Redesigning a minibinder against a Methylomonas protein

The target is a carboxypeptidase regulatory-like domain-containing protein from Methylomonas.

Target sequence: MKLFHLAFMLPWIAYSFSAIADPAPLQPQIQGDVTFVSGGIGGDERDALQAVRADYNLSLLFSMQGTGEYFSDVAVRINDAKNQTVLDTVSDGPMLFAKLKPGRYRISAAHEGQEIRKTVTVDNKHRSPLSFTWPGD

Starting binder: MATYTFNFFDGDDFMQGRDTTLSITVTVPDDMDDYEEIKRLALAFVAEINAAEGTNYLLDDRNQPRDGQHREVVV

Folding the sequences together gives this model.
């Protein structure tokens, strides 16, 4: 009598992912005296940004003109009025919120080697929204 | 026919503290199965909406269902 036992270590193939992952809350980052947060990919990240919006006095949006494409990986540099760099980072999504000391700043945003520069005066009473829009095609 | 859904949010409305969303459902022949091509069709359609309506809808890559405005495209 021949008895063959084949032990199959079959992984379970039928996993249903209810792909409902609550994203982790956005994690604020600190560079010197600047607190910032970036993201905005997906509704949960946007909700998280809106929930903390009052903590920041500068808001940046990065988009391609008219195409509906978002940008992540935008290189952001912020210099103060003394031309000292106070923030130098890469955004994790189409939005970046920053808390700056009141003053005048120069902001450089670069995507795929194309740089846009804007100036802004920031205070503690108003949020300063800026939109950086690259040409589409 | 097969359908693909792409979600968008208006970036300018977001910066004003609003949550304005759009879903575009693209219906294509069954033999069109290149996702990146279908996504480019959805982006071309939203570009027309942005130009015509003065909106700034941006792609929402997280693929989460959203309640909002809905448009359909049949290719």
């Amino acid at each position: 009598m021949k008895l063959f036992h084949l032990a199959f270590m079959l992984p379970w193939i039928a996993y249903s992912f209810s792909a409902i992952a609550d994203p982790a809350p956005l994690q604020p980052q600190i560079q010197g005296d600047v607190t910032f947060v970036s993201g905005g990919i997906g509704g949960d990240e946007r909700d998280a940004l809106q929930a903390v919006r009052a903590d920041y006095n500068l808001s940046l949006l990065f988009s391609m003109q008219g195409t509906g494409e978002y940008f992540s990986d935008v290189a952001v540099r912020i210099n103060d009025a003394k031309n000292q760099t106070v923030l130098d980072t890469v955004s994790d999504g189409p939005m970046l919120f920053a808390k700056l000391k009141p003053g005048r700043y120069r902001i450089s945003a670069a995507h795929e080697g194309q740089e846009i520069r804007k100036t802004v005066t920031v205070d503690n009473k108003h949020r300063s929204p800026l939109s950086f829009t690259w040409p589409g095609d | 026919m097969a359908t693909y859904t792409f979600n968008f949010f208006d970036g300018d409305d977001f910066m004003q503290g609003r949550d304005t969303t759009l879903s575009i459902t693209v219906t294509v022949p069954d033999d069109m199965d290149d996702y990146e091509e279908i996504k480019r069709l959805a982006l071309a359609f939203v570009a027309e909406i942005n130009a015509a309506e003065g909106t700034n809808y941006l792609l929402d890559d997280r693929n989460q269902p959203r309640d909002g405005q809905h448009r359909e495209v049949v290719v």

Every structure and binding outcome here is a computed prediction, and nothing has been measured.

Step 1 makes the substitutions Y57F/R62N/Q64T. Binder Tyr57 grazes target Gly68, while the binder's loop residues Arg62 and Gln64 have no lasting partner. With these changes, predicted affinity rises, and the variant becomes the incumbent, the best design so far and the base for further edits. Binder Asn62 meets target Gly42. Binder Thr64, Asp60 and Arg66 now hydrogen-bond to the target's Gly43 backbone, and Arg66 pairs with target Asp47. The loop seems to settle against backbone that the glycines leave accessible, though no single substitution can take the credit.

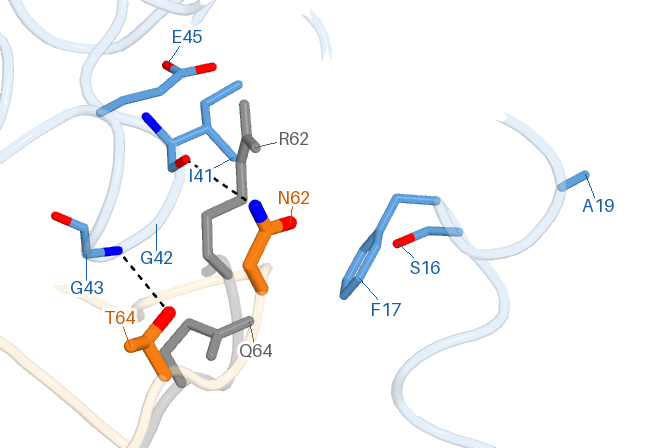
R62N and Q64T near target Gly42 and Gly43, with old side chains gray, new ones orange and target residues blue. Only one of the repeated predictions is pictured each time, with dashes for its possible hydrogen bonds; some don't hold up in repeat predictions, and the text doesn't count them.

Step 2 tries D60L/D61F. Binder Asp60 forms a salt bridge with target Arg46, and binder Asp61 hydrogen-bonds to target Tyr70. Judged against the incumbent, the modelled hold is far looser. Both replacements still touch the target, but leucine cannot balance an arginine's charge, which may outweigh the new nonpolar contact.

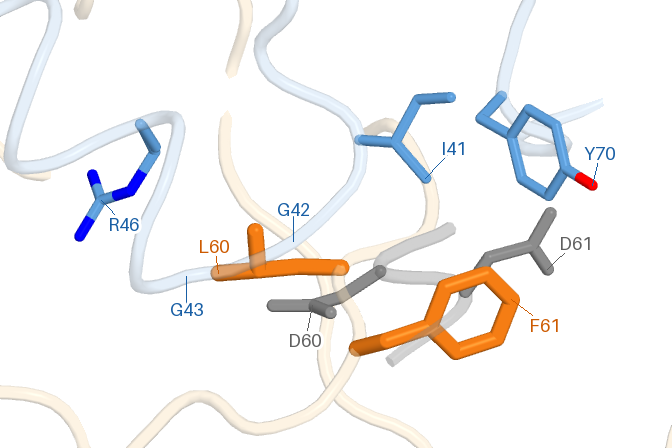
D60L and D61F beside target Ile41, Gly43, Arg46 and Tyr70.

Step 3 is F9L/L43K/D60S. Binder Phe9 rests against target Arg46 and Met95, binder Leu43 lies by target Glu69, and binder Asp60 pairs with the same Arg46. The predicted interface is much less stable. The binder shifts, its Lys43 pairing with Glu69 and its Ser60 hydrogen-bonding to Arg46. These links apparently cannot replace the ring and the acid.

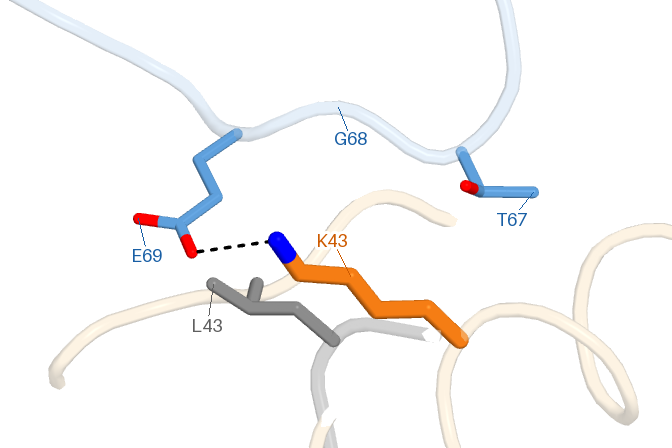
L43K beside target Thr67, Gly68 and Glu69.

Step 4 brings T5F/T25K/D60Y. Neither binder threonine has a steady target contact, while binder Asp60 holds target Gly43 and Arg46. The variant's computed binding underperforms the incumbent's. The new Tyr60 lies against both target residues without the hydrogen bond or salt bridge, the likeliest cost.

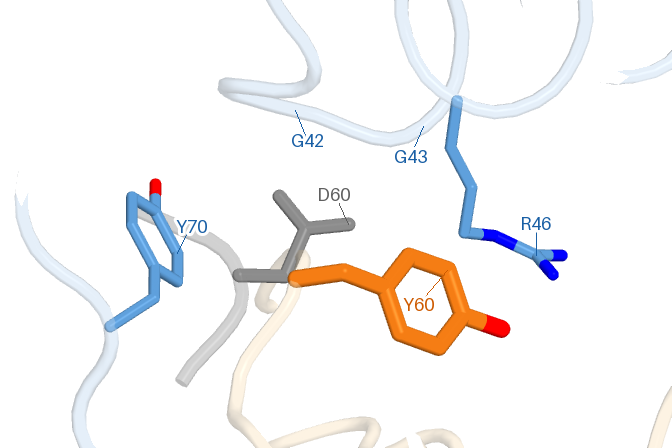
D60Y near target Gly42, Gly43, Arg46 and Tyr70.

Step 5 tests Q16R/D61G/D67E. On the binder, Gln16 brushes target Arg53 and Pro129, Asp61 bonds to target Tyr70, and Asp67 has no regular partner. Upon these substitutions, the complex is predicted to form more readily, and all three carry forward. The new Gly61 only skims target Ile41 and Tyr70, so the hydrogen bond looks dispensable. The contacts do not explain the gain.

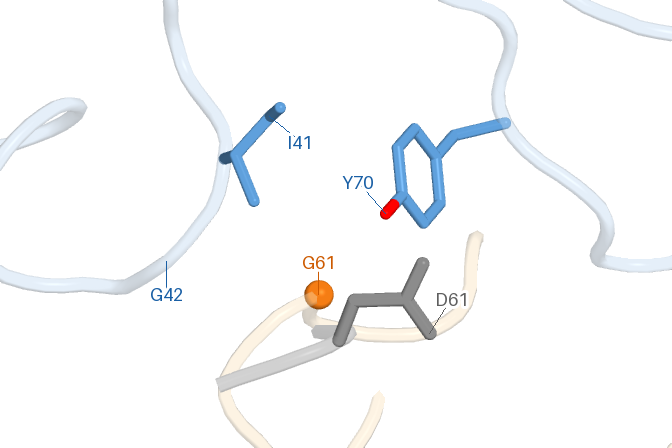
D61G near target Ile41, Gly42 and Tyr70.

Step 6 makes R18N/N56I. Binder Arg18 just reaches target Gln50, as binder Asn56 does target Leu61 and Ser63. Should the binder carry this pair, its expected affinity holds about steady, so the incumbent stays. Binder Asn18 gains a backbone hydrogen bond with Gln50, and binder Ile56 leans on Leu61. Contacts lost at binder Leu58 and Asn62 may cancel the benefit.

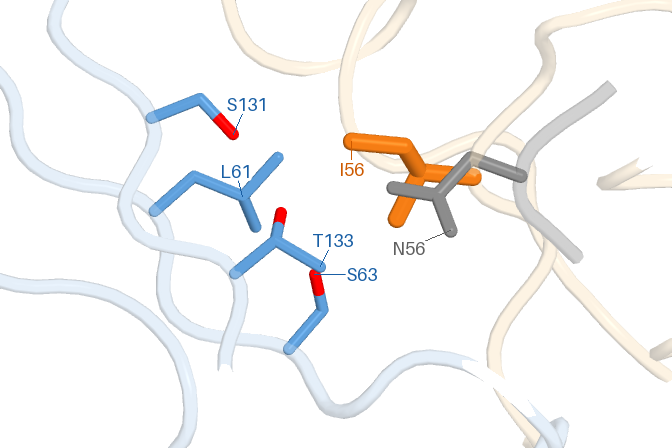
N56I beside target Leu61 and Ser63.

Step 7 is N62R alone, restoring the starting residue where binder Asn62 touches target Gly42. Against the incumbent, the predicted hold is firmer, and the arginine is kept. It covers target Ile41 as well, probably thanks to its length, although binder Asp60 loses its bond to target Gly43. This suggests that step 1 owes its gain to the other substitutions.

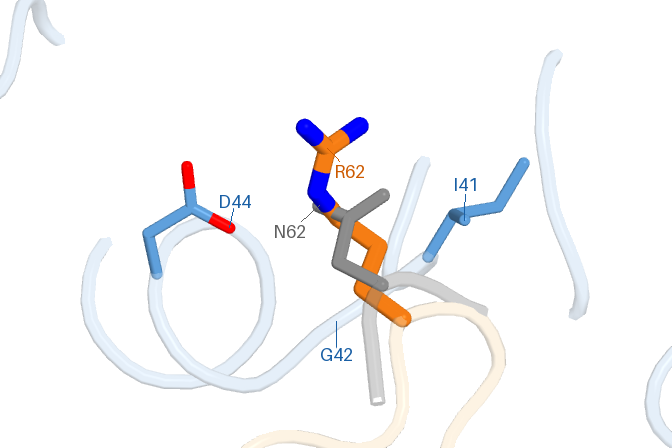
N62R beside target Ile41, Gly42 and Asp44.

Step 8 tries F9A/L43I/D60K. Binder Phe9 and Asp60 both engage target Arg46, and binder Leu43 sits against target Thr67 and Glu69. The modelled interface is far less stable. The binder cannot be placed reliably, so its new contacts are unknown. Removing a ring and putting a positive charge near Arg46 are both plausible causes.

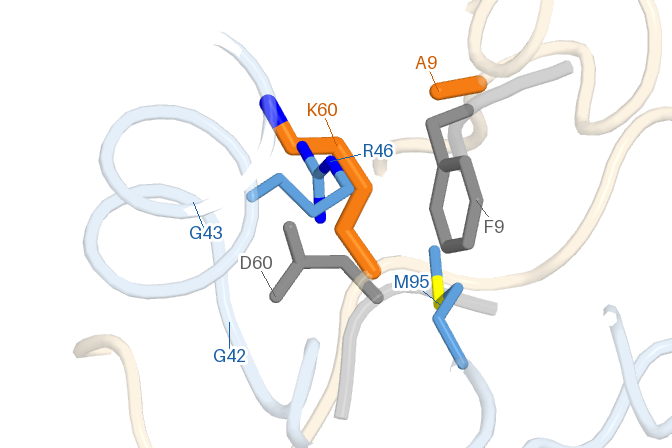
D60K and F9A, overlaid on the incumbent's pose, near target Arg46 and Met95.

Step 9 brings R62S/R66T. Binder Arg62 covers target Ile41 and Gly42, while binder Arg66 bonds to target Gly43 and Asp47. Predicted binding falls far short of the incumbent's. Neither replacement keeps a steady contact, and binder Thr64 also lets go of Gly43. The short side chains probably cannot span the gap.

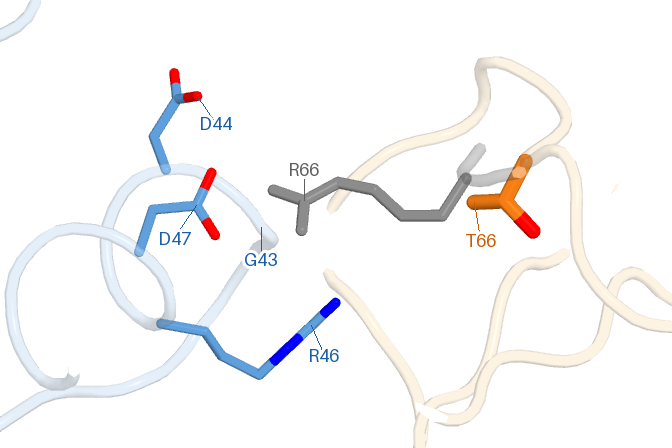
R66T near target Gly43, Arg46 and Asp47.

Step 10 makes E37A, at a site in the binder's second helix with no lasting target contact. With it, the complex is expected to form less readily. The alanine has no partner either, so the contacts leave this loss unexplained.

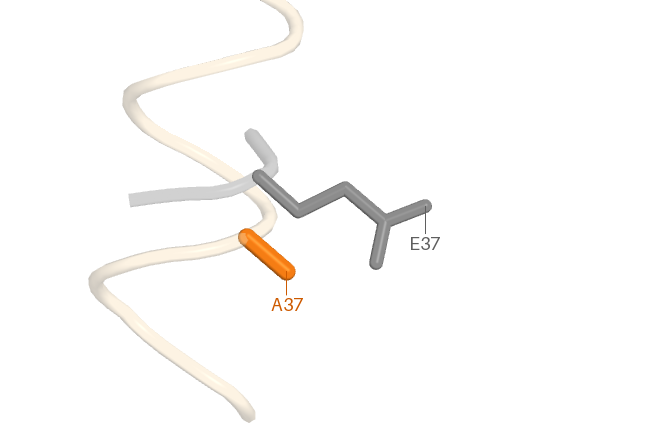
E37A, with no target residue close enough to draw.

Step 11 tests F9Y/D12L/D60H. On the binder, Phe9 touches target Arg46 and Met95, Asp12 grazes target Leu61 and Ser131, and Asp60 pairs with Arg46. With these substitutions, computed affinity falls steeply. The binder shifts, though its Tyr9 keeps the same neighbours and its Leu12 meets Leu61. Binder His60 offers Arg46 a hydrogen bond in place of the salt bridge, and binder Phe14 leaves target Leu49 and Phe97. Either loss could matter.

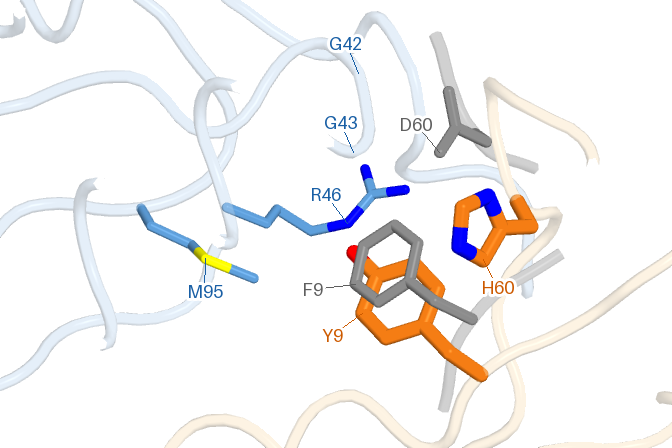
D60H and F9Y near target Gly43, Arg46 and Met95.

Step 12 is F14Y/R66T. Binder Phe14 nestles among target Arg46, Leu49, Gln50, Met95 and Phe97, and binder Arg66 holds target Gly43 and Asp47. Beside the incumbent's, the predicted grip is much looser. The new Tyr14 hydrogen-bonds to the Arg46 backbone but loses Leu49 and Phe97, hinting that a hydroxyl suits this greasy pocket poorly. However, binder Thr66 again has no partner and could account for the drop.

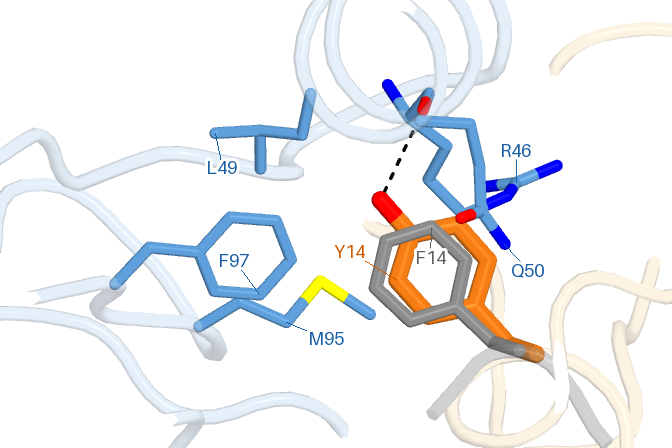
F14Y among target Arg46, Leu49, Gln50, Met95 and Phe97.

Step 13 tries F14I/G17L/L43R. On the binder, Phe14 fills that pocket, Gly17 skims target Gln50 and Arg53, and Leu43 touches target Thr67 and Glu69. The computed interface is far less stable. No trustworthy arrangement emerges, so blaming the lost ring or crowding by the new leucine is conjecture.

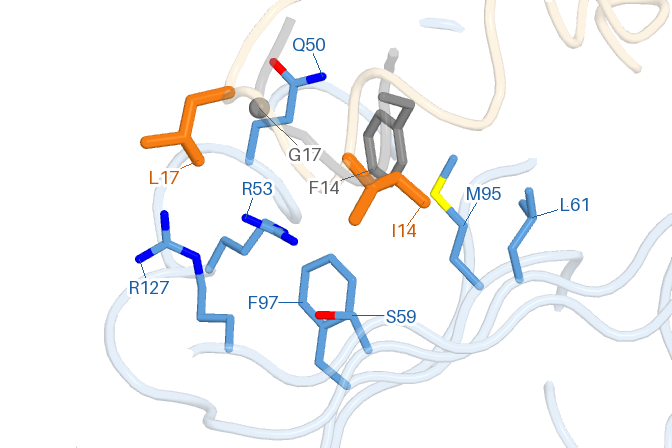
F14I and G17L near target Gln50, Arg53, Met95 and Phe97.

Step 14 makes F9V/L43I/R62T. Binder Phe9 contacts target Arg46 and Met95, binder Leu43 target Thr67 and Glu69, and binder Arg62 target Ile41 and Gly42. Modelled binding trails the incumbent's badly. On the binder, Val9 loses Met95, Ile43 hardly reaches its neighbours, Thr62 loses Ile41, and Thr64 releases target Gly43. Keeping binder Asp60 is apparently not enough when contacts thin elsewhere.

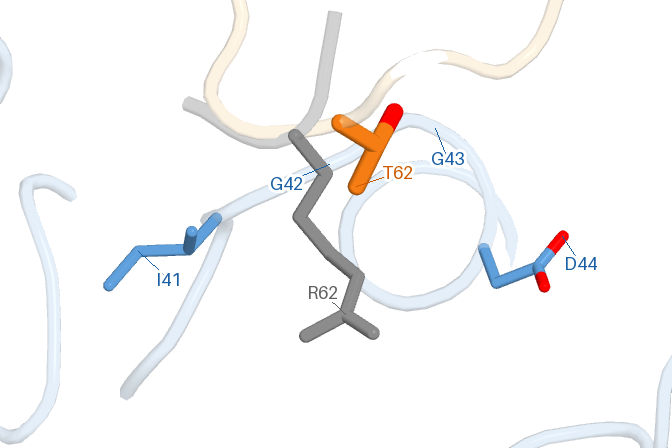
R62T beside target Ile41, Gly42 and Gly43.

Step 15 brings R18T/L59K. Binder Arg18 brushes target Gln50, and binder Leu59 lightly touches the target loop from Gly68 to Tyr70. After these changes, the complex is predicted to form less readily. Binder Thr18 has no partner, while binder Lys59 gains a backbone hydrogen bond with Gly68 and a salt bridge with target Glu69. The binder also shifts, drawing its Phe14 off target Phe97, which may cost more than the new bonds return.

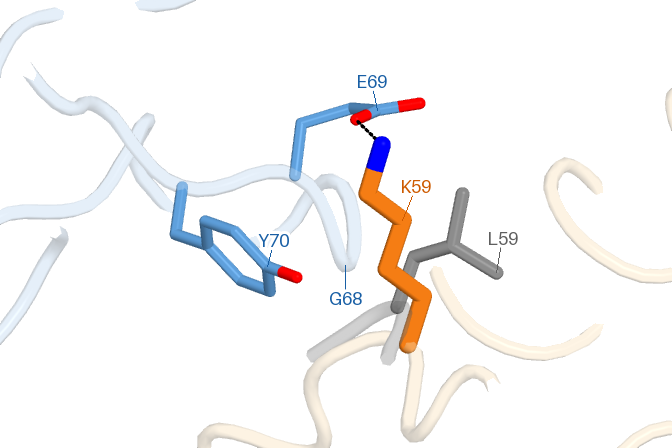
L59K beside target Gly68, Glu69 and Tyr70.

Step 16 tests N56L/Q69R. Binder Asn56 grazes target Leu61, and binder Gln69 has no steady contact. Should the binder carry both, its predicted affinity rises, making this the new incumbent. Binder Leu56 only skims target Leu61 and Ser63, binder Arg69 stays unpartnered, and binder Asp60 regains its bond to target Gly43. Leucine may suit the nonpolar Leu61, but neither substitution is tested alone.

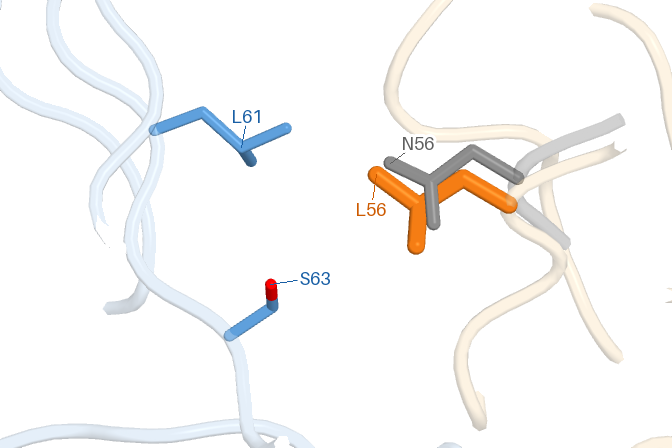
N56L beside target Leu61 and Ser63.

Step 17 is F9D/M15I/D60Q. Binder Phe9 and Asp60 engage target Arg46, while binder Met15 lies across target Ser59, Leu60, Leu61 and Pro129, with a backbone hydrogen bond to target Arg53. Judged against the incumbent, the expected hold is far looser. In the shifted binder, Asp9 pairs with Arg46 but gives up target Met95, Ile15 loses Leu60 and Arg53, and Gln60 merely touches Arg46. A relocated salt bridge seems unable to cover these losses.

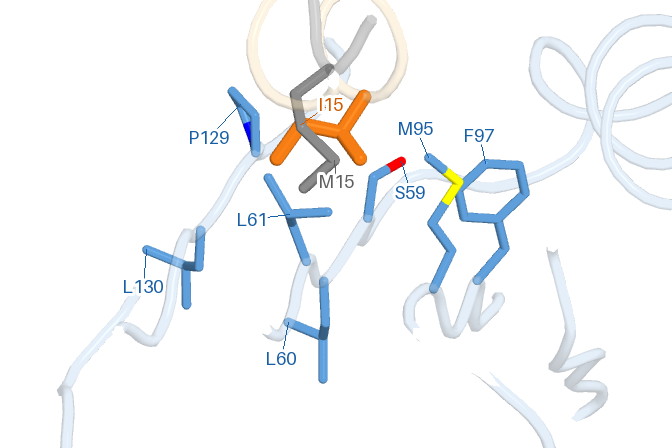
M15I near target Ser59, Leu60, Leu61 and Pro129.

The best design overall comes from step 16 and is predicted to bind far better than the start. It carries Q16R/N56L/Y57F/D61G/Q64T/D67E/Q69R, with binder Arg62 restored.

Final binder: MATYTFNFFDGDDFMRGRDTTLSITVTVPDDMDDYEEIKRLALAFVAEINAAEGTLFLLDGRNTPREGRHREVVV

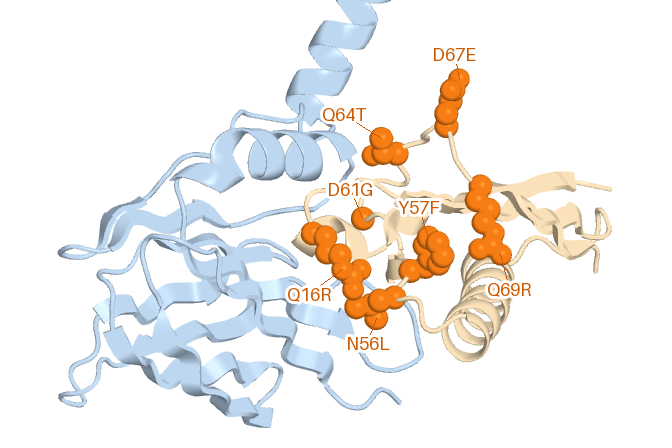
The final complex, with the target pale blue, the binder pale orange and side chains that differ from the start as orange spheres.

The predictions favor a binder that surrounds target Arg46 and covers the nonpolar surface beside it. That means phenylalanine at binder positions 9 and 14, both against target Arg46 and Met95, and a flexible methionine at 15 along target Ser59 to Leu61. It also means aspartate at binder position 60 to pair with Arg46. Every variant lacking that acid fares worse, although each carries other substitutions too.

They also favor a binder loop that grips the target from Ile41 to Asp47. In the final model, binder Arg62 bonds to the Ile41 backbone and pairs with target Glu45, binder Thr64 and Arg66 bond to the target's Gly43 backbone, and Arg66 pairs with Asp47. Binder leucines 43, 58 and 59 hold the target loop around Gly68.

The changes to avoid, mostly judged in combination, are shortening those arginines, shrinking or adding polarity to the phenylalanines, and removing the charge at binder position 60. An added salt bridge brings no predicted gain in the variants where these core contacts slip.